The binder covers a patch of archaeal endonuclease III, a DNA repair enzyme, made mostly of loops and bordered by strands and helices. The patch offers positive charges, histidines, an exposed proline and a tryptophan.

Target sequence: MADPGSYVLVVDCDGPVTIEVGALGKITFDGSYAYVGSAFGPGGLSRVDRHRELASGDRTTQHWHIDYLLGDESVQLVTVETYPDRDIECALATALREAGCEPVAAFGASDCDCGSHLWGLETLSLPVTVKTV

Starting binder, 69 residues: NPLRDLRDYLRRNYAGISAYFEERGLEDSLELFQVYADASSRDELEQVAAQPEYERFLRDLGDFARANQ

The binder's first helix rests on the target's Pro42, while its second and third helices meet around the target's Arg47, His63, Trp64 and His65. All structures and binding outcomes here are computed predictions, and none has been measured. Each variant edits two binder residues in the best design so far, called the reference.

## Variant 1

The edits are Glu31 to Leu and Glu44 to Lys. Glu31 forms a salt bridge with the target's Arg59 and contacts its Thr61 and His63. Glu44 pairs with the target's Arg47 and lies against its Trp64.

The variant is predicted to bind far worse, and no reliable complex emerges. Removing two acids beside arginines, and making one position positive, probably spoils the charge match.

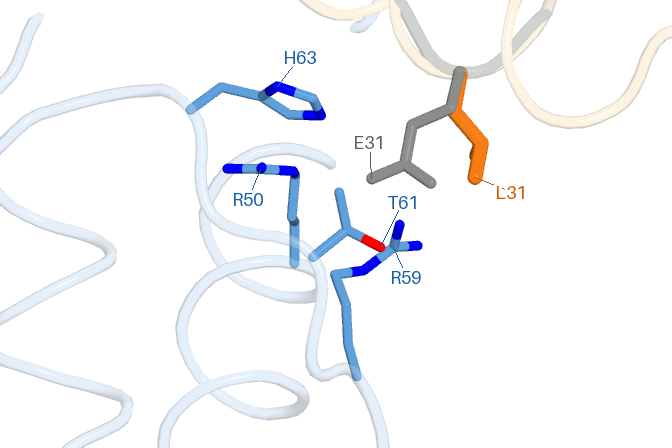
Binder Glu31 to Leu, overlaid on the earlier pose near target Arg50, Arg59, Thr61 and His63, with the old side chain gray, the new one orange and target residues blue. These views use one predicted model apiece and draw its polar contacts as dashes; a bond that most other predictions lack is treated as absent in the text.

## Variant 2

Val35, which sits against the target's His63 and Trp64, changes to Phe. Gln51 to Met replaces a loop residue that grazes the target's Gln62, His63 and Tyr68.

Together the edits are expected to hurt. Phe35 additionally reaches target Arg50, and Met51 rests on target His63, but binder Glu31 loses its salt bridge. The larger side chains may displace neighboring polar contacts.

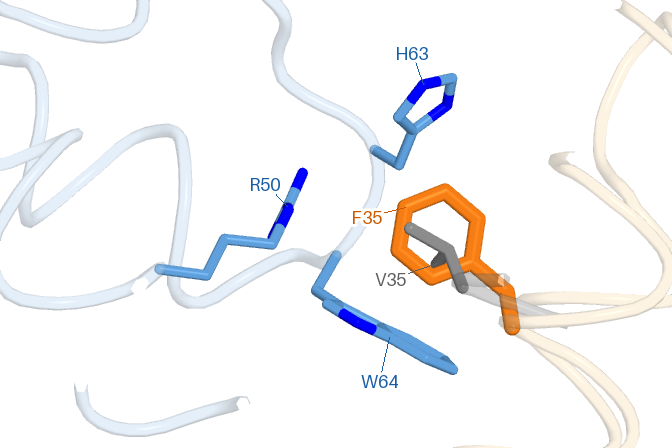
Binder Val35 to Phe, with target Arg50, His63 and Trp64.

## Variant 3

This variant combines Tyr14 to Phe with Ser40 to His. Tyr14 lies on target Pro42, and Ser40 hydrogen bonds to target Arg47 and the backbone of target Ser38.

It is inferior by the score. Phe14 still covers the proline, and His40 touches target Ser38 without either hydrogen bond. Those lost bonds may matter, though the missing tyrosine hydroxyl could also contribute.

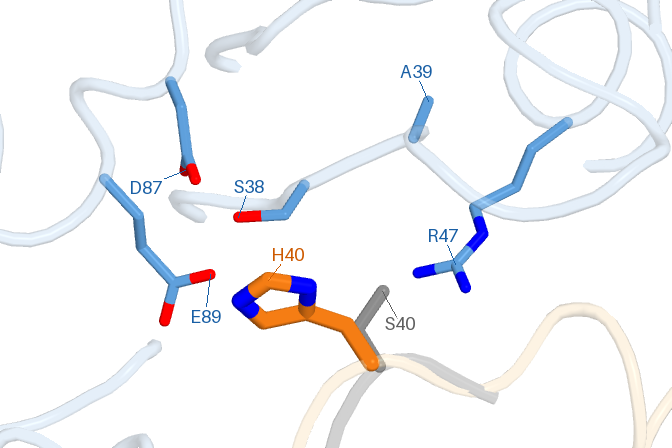
Binder Ser40 to His, with target Ser38, Ala39 and Arg47.

## Variant 4

Arg11 to Trp alters a contact with target Pro42, and Gln51 to Ser shortens the residue skimming target His63.

The pair is predicted to stabilize the complex, and this variant becomes the reference. Trp11 lies on the proline, Ser51 hydrogen bonds to the histidine, and binder Glu31 adds a salt bridge with target Arg50. Aromatic rings pack well against proline, and a short serine can make a close polar contact, so either edit could be responsible.

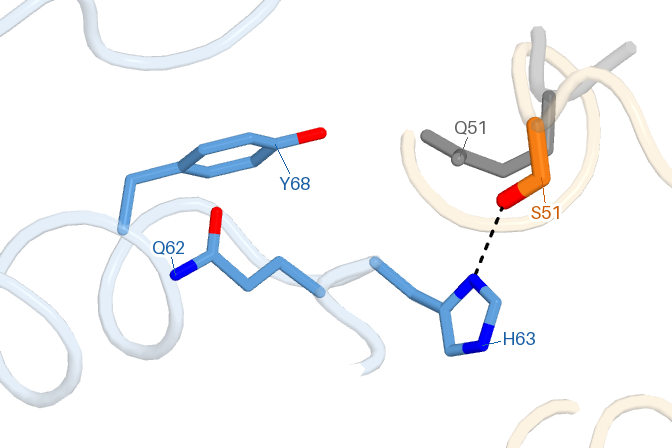
Binder Gln51 to Ser, with target Gln62, His63 and Tyr68.

## Variant 5

Next come Arg42 to Leu and Val48 to Lys, both in the third helix. Arg42 only brushes target Asp111, while Val48 packs against target Trp64.

The variant is predicted to be strongly deleterious. Leu42 remains peripheral, Lys48 contacts target His63 instead of the tryptophan, and binder Arg4 loses a salt bridge with target Asp111. Another positive charge may sit poorly beside this basic patch.

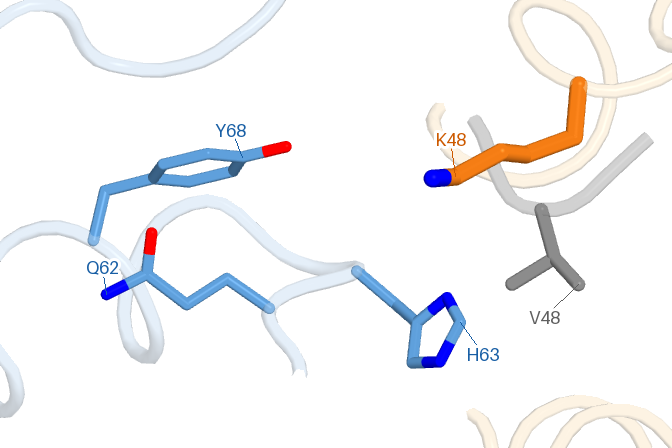
Binder Val48 to Lys, with the old binder overlaid on the new pose near target Gln62, His63 and Tyr68.

## Variant 6

Ser40, resting on target Ser38, changes to Thr, alongside Gln47 to Arg. Gln47 packs against the target's Trp64 and His65 and hydrogen bonds to that histidine's backbone and side chain.

Predicted binding is much worse, with no dependable pose. Glutamine's neutral amide both donates and accepts hydrogen bonds, a role the longer, charged arginine is unlikely to reproduce.

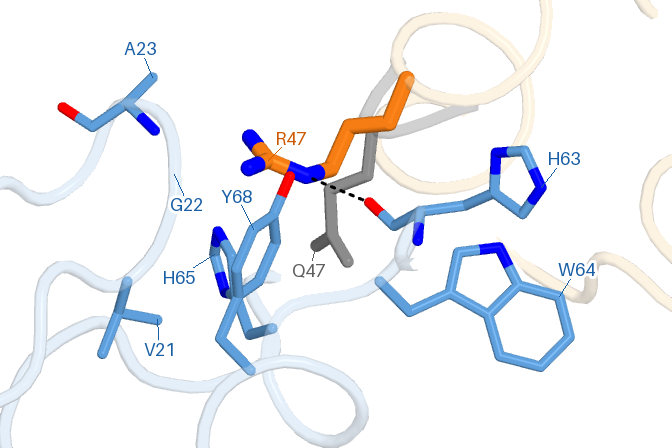
Binder Gln47 to Arg, with target His63, Trp64, His65 and Tyr68.

## Variant 7

The edits are Ala39 to Ser and Arg42 to Gln. Ala39, in a loop, lightly touches the target's Arg47 and Trp64, and Arg42 lightly touches its Asp111.

This combination is expected to help, and both edits enter the reference. Ser39 hydrogen bonds to target Trp64, and the Gln42 backbone bonds to target Asp111. Binder Ser40 also regains hydrogen bonds to target Ser38 and Arg47, suggesting a better seated loop.

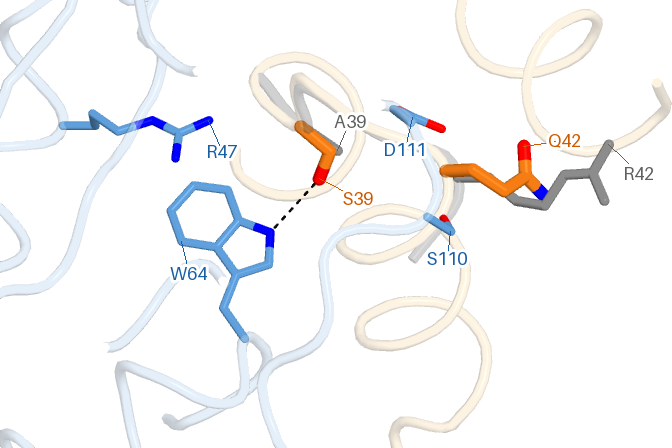
Binder Ala39 to Ser and Arg42 to Gln, with target Arg47, Trp64 and Asp111.

## Variant 8

Ser40 to Tyr replaces the residue bonded to target Ser38 and Arg47. Glu53 to Ser changes one that has only glancing contact with target His63.

The predicted effect is neutral, so the reference stands. Tyr40 packs against the target's Ser38 and Phe40 and hydrogen bonds to its Asp87, while Ser53 stays marginal. The new contacts may simply offset the lost ones.

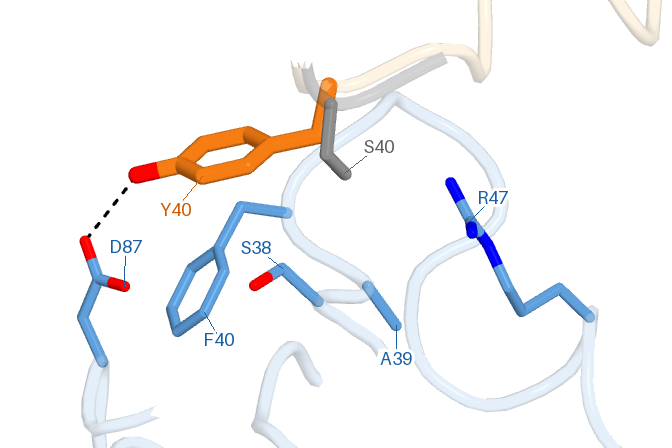
Binder Ser40 to Tyr, with target Ser38, Phe40, Arg47 and Asp87.

## Variant 9

Glu44 to Phe and Gln47 to Leu alter two residues flanking target Trp64. The first also pairs with target Arg47, and the second bonds to target His65.

The edits are predicted to destabilize the complex severely, leaving its arrangement uncertain. Hydrophobic groups might seem natural beside tryptophan, but these probably strand the arginine and histidine without polar partners.

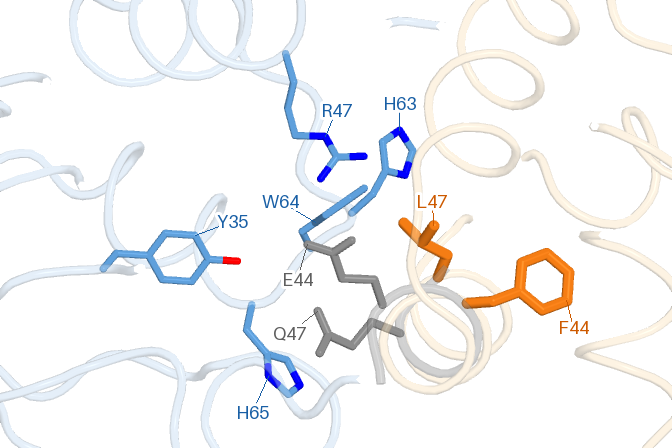
Binder Glu44 to Phe and Gln47 to Leu, with target Arg47, Trp64 and His65.

## Variant 10

Leu32, at the fringe of target His63, changes to Glu. Gln47 to Lys again replaces the partner of target Trp64 and His65.

The variant is far inferior by the score and yields no trustworthy pose. Arg, Leu and Lys at binder position 47 now share this result, suggesting a need for the amide, although each came with a second edit.

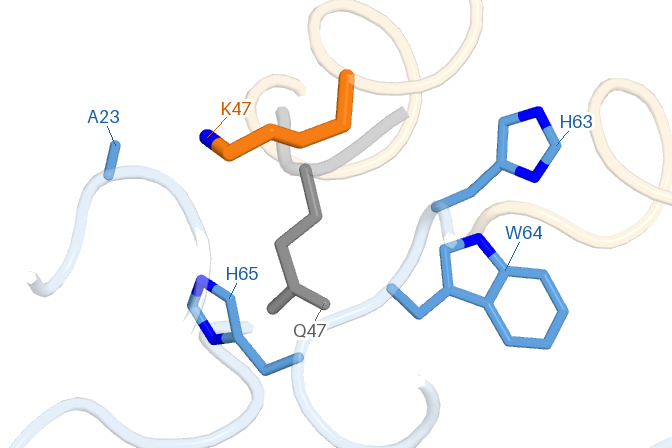
Binder Gln47 to Lys, with target His63, Trp64 and His65.

## Variant 11

Here Asp43 to Trp accompanies Glu53 to Gly. Asp43 touches target Ala109 and hydrogen bonds to target Ser110, while Glu53 barely reaches target His63.

The pair is predicted to be beneficial, making this the new reference. Trp43 spreads across the target's Phe107, Ala109 and His117, and Gly53 makes no lasting contact. Burying the broad indole ring plausibly outweighs the lost hydrogen bonds, though a contribution from the glycine cannot be excluded.

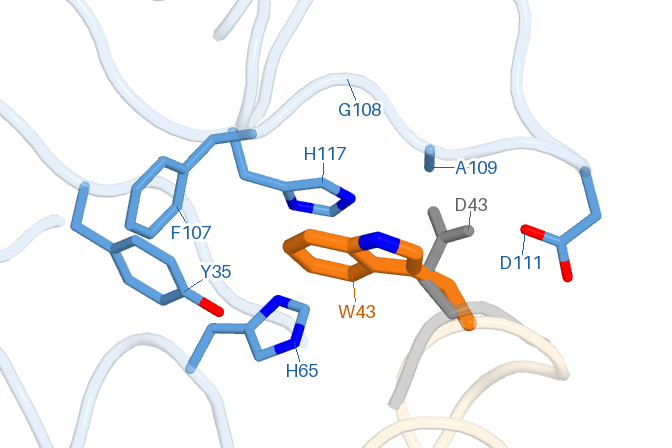
Binder Asp43 to Trp, with target Phe107, Ala109 and His117.

## Variant 12

Glu44 to Ile replaces the residue contacting target Arg47 and Trp64. Glu46 to Gln changes one that just skims target Ser110.

The edits are expected to hurt greatly, and the binder finds no well-defined placement. Since position 46 is peripheral, the lost salt bridge is the likelier cause, consistent with the Lys and Phe variants at position 44.

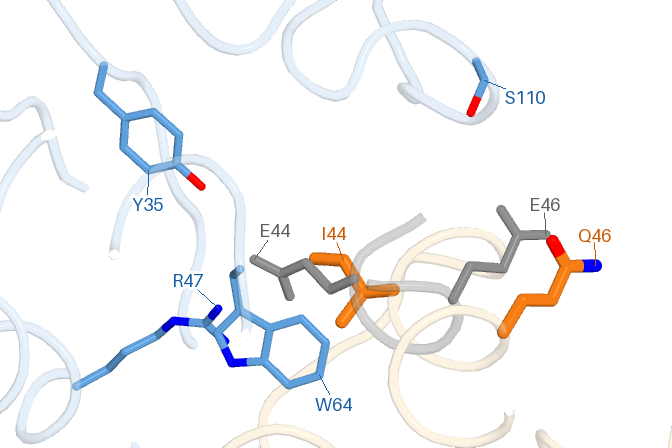
Binder Glu44 to Ile and Glu46 to Gln, with target Arg47, Trp64 and Ser110.

## Variant 13

Arg4 to Met replaces the salt bridge partner of target Asp111. Ser51 to Gln restores the starting residue where serine bonds to target His63.

This variant is predicted to bind much worse. Met4 has no stable contact, and although Gln51 bonds to target His63 and Tyr68, binder Glu31 loses its pairing with target Arg50. The extra hydrogen bond seems a poor trade for two salt bridges.

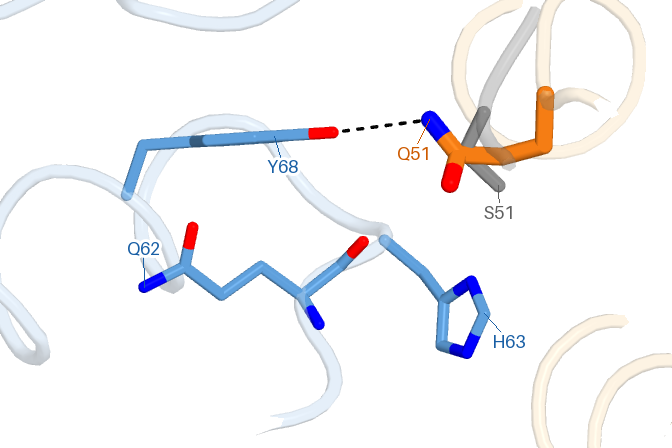
Binder Ser51 to Gln, with target Gln62, His63 and Tyr68.

## Variant 14

The edits are Tyr14 to Arg and Glu31 to Leu. Tyr14 covers target Pro42, and Glu31 now engages the target's Arg50, Arg59 and Thr61.

The complex is predicted to be greatly destabilized, and the binder shifts. Arg14 makes no consistent contact, and Leu31 retains only packing against the threonine. Losing an aromatic contact and two salt bridges together probably loosens both helices' hold.

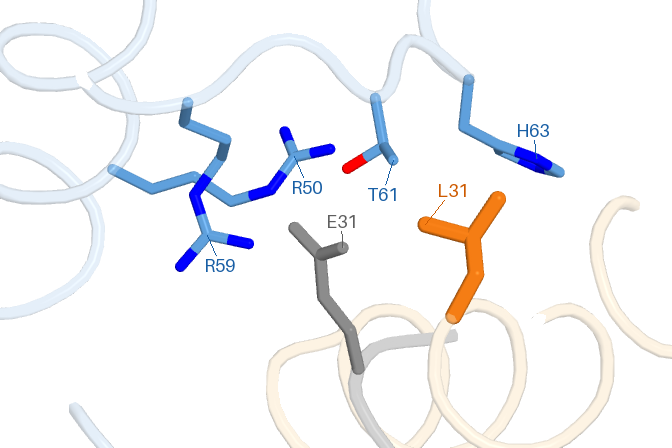
Binder Glu31 to Leu, with target Arg50, Arg59, Thr61 and His63.

## Variant 15

Val35, among the target's Arg50, His63 and Trp64, changes to Met. Trp43, against its Phe107, Ala109 and His117, changes to Phe.

By the score, the result is markedly inferior. Met35 keeps the same partners, and Phe43 trades target Ala109 for target His65. These modest differences do not explain so large a drop, though poorer fit at either position is possible.

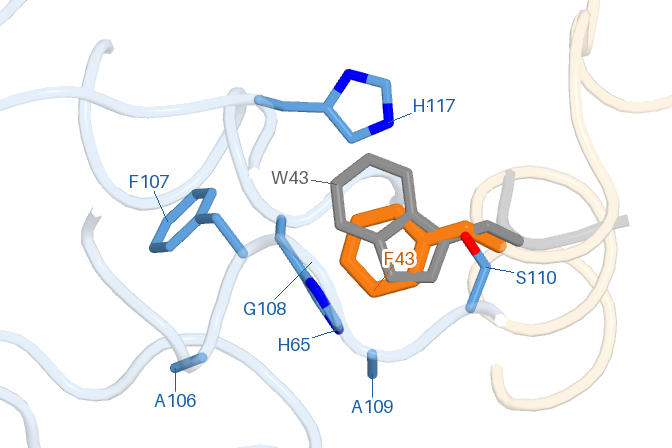
Binder Trp43 to Phe, with target His65, Phe107, Ala109 and His117.

## Variant 16

Ser39 to Ile and Ser51 to Phe replace loop residues that hydrogen bond to target Trp64 and His63, respectively.

The pair is predicted to be highly deleterious, and no convincing complex forms. Neither new side chain can supply the hydrogen bond, and their bulk may obstruct close approach.

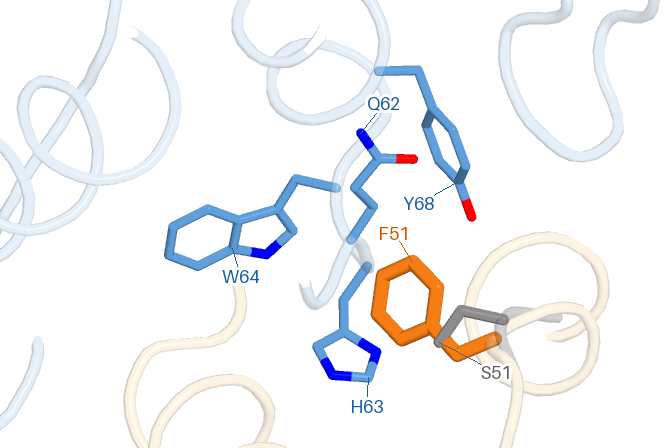
Binder Ser51 to Phe, overlaid on the earlier pose near target Gln62, His63, Trp64 and Tyr68.

## Variant 17

Val35 to His changes the residue amid target Arg50, His63 and Trp64. Ser40 to Glu changes the one bonded to the backbone of target Ser38.

The variant is predicted to bind far worse. Yet His35 hydrogen bonds to target Asp67, and Glu40 gains backbone hydrogen bonds and a salt bridge with target Arg47. Binder Glu31 meanwhile loses its bonds to target Arg50 and Thr61. Burying the new polar groups may cost more than their contacts return.

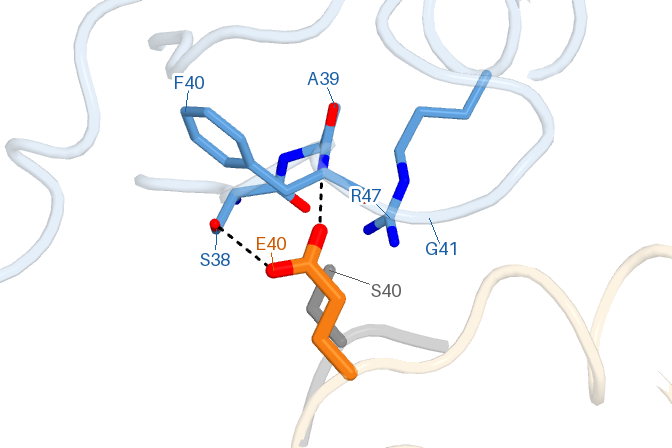
Binder Ser40 to Glu, with target Ser38, Ala39, Phe40 and Arg47.

## What the predictions favor

Variant 11 is the best design, with a confidently modelled interface and far better predicted binding than the start. It carries Arg11 to Trp, Ala39 to Ser, Arg42 to Gln, Asp43 to Trp, Gln51 to Ser and Glu53 to Gly.

Final binder: NPLRDLRDYLWRNYAGISAYFEERGLEDSLELFQVYADSSSQWELEQVAASPGYERFLRDLGDFARANQ

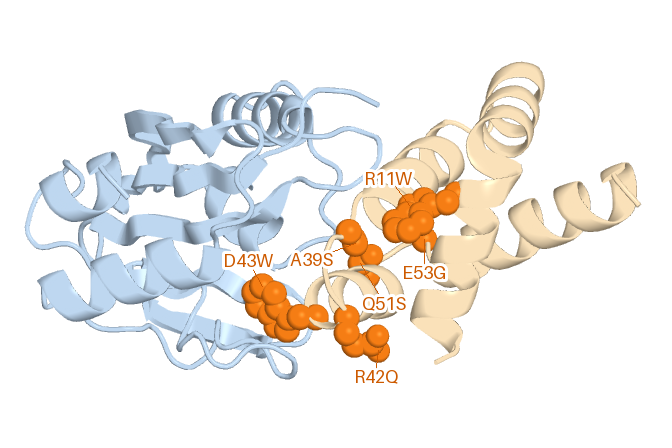
The final complex, with the target pale blue, the binder pale orange and side chains that differ from the start as orange spheres.

Because the edits came in pairs, each positional preference is an inference. The predictions favor a polar center: binder Glu44 against target Arg47, Glu31 against target Arg50 and Arg59, and Gln47 against target Trp64 and His65. Around it they favor compact side chains, with binder Val35 beside target His63 and Trp64, and serines at 39 and 51 hydrogen bonding to those rings.

Aromatic groups are favored at the edges, with binder Trp11 and Tyr14 on target Pro42, and Trp43 on target Phe107, Ala109 and His117. Binder Arg4 usefully pairs with target Asp111, while positions 40 and 53 allow some variation.

The changes to avoid are removing the acids at binder positions 31 and 44, replacing the amide at 47, enlarging positions 35, 39 or 51, and adding positive charge near the target's basic center.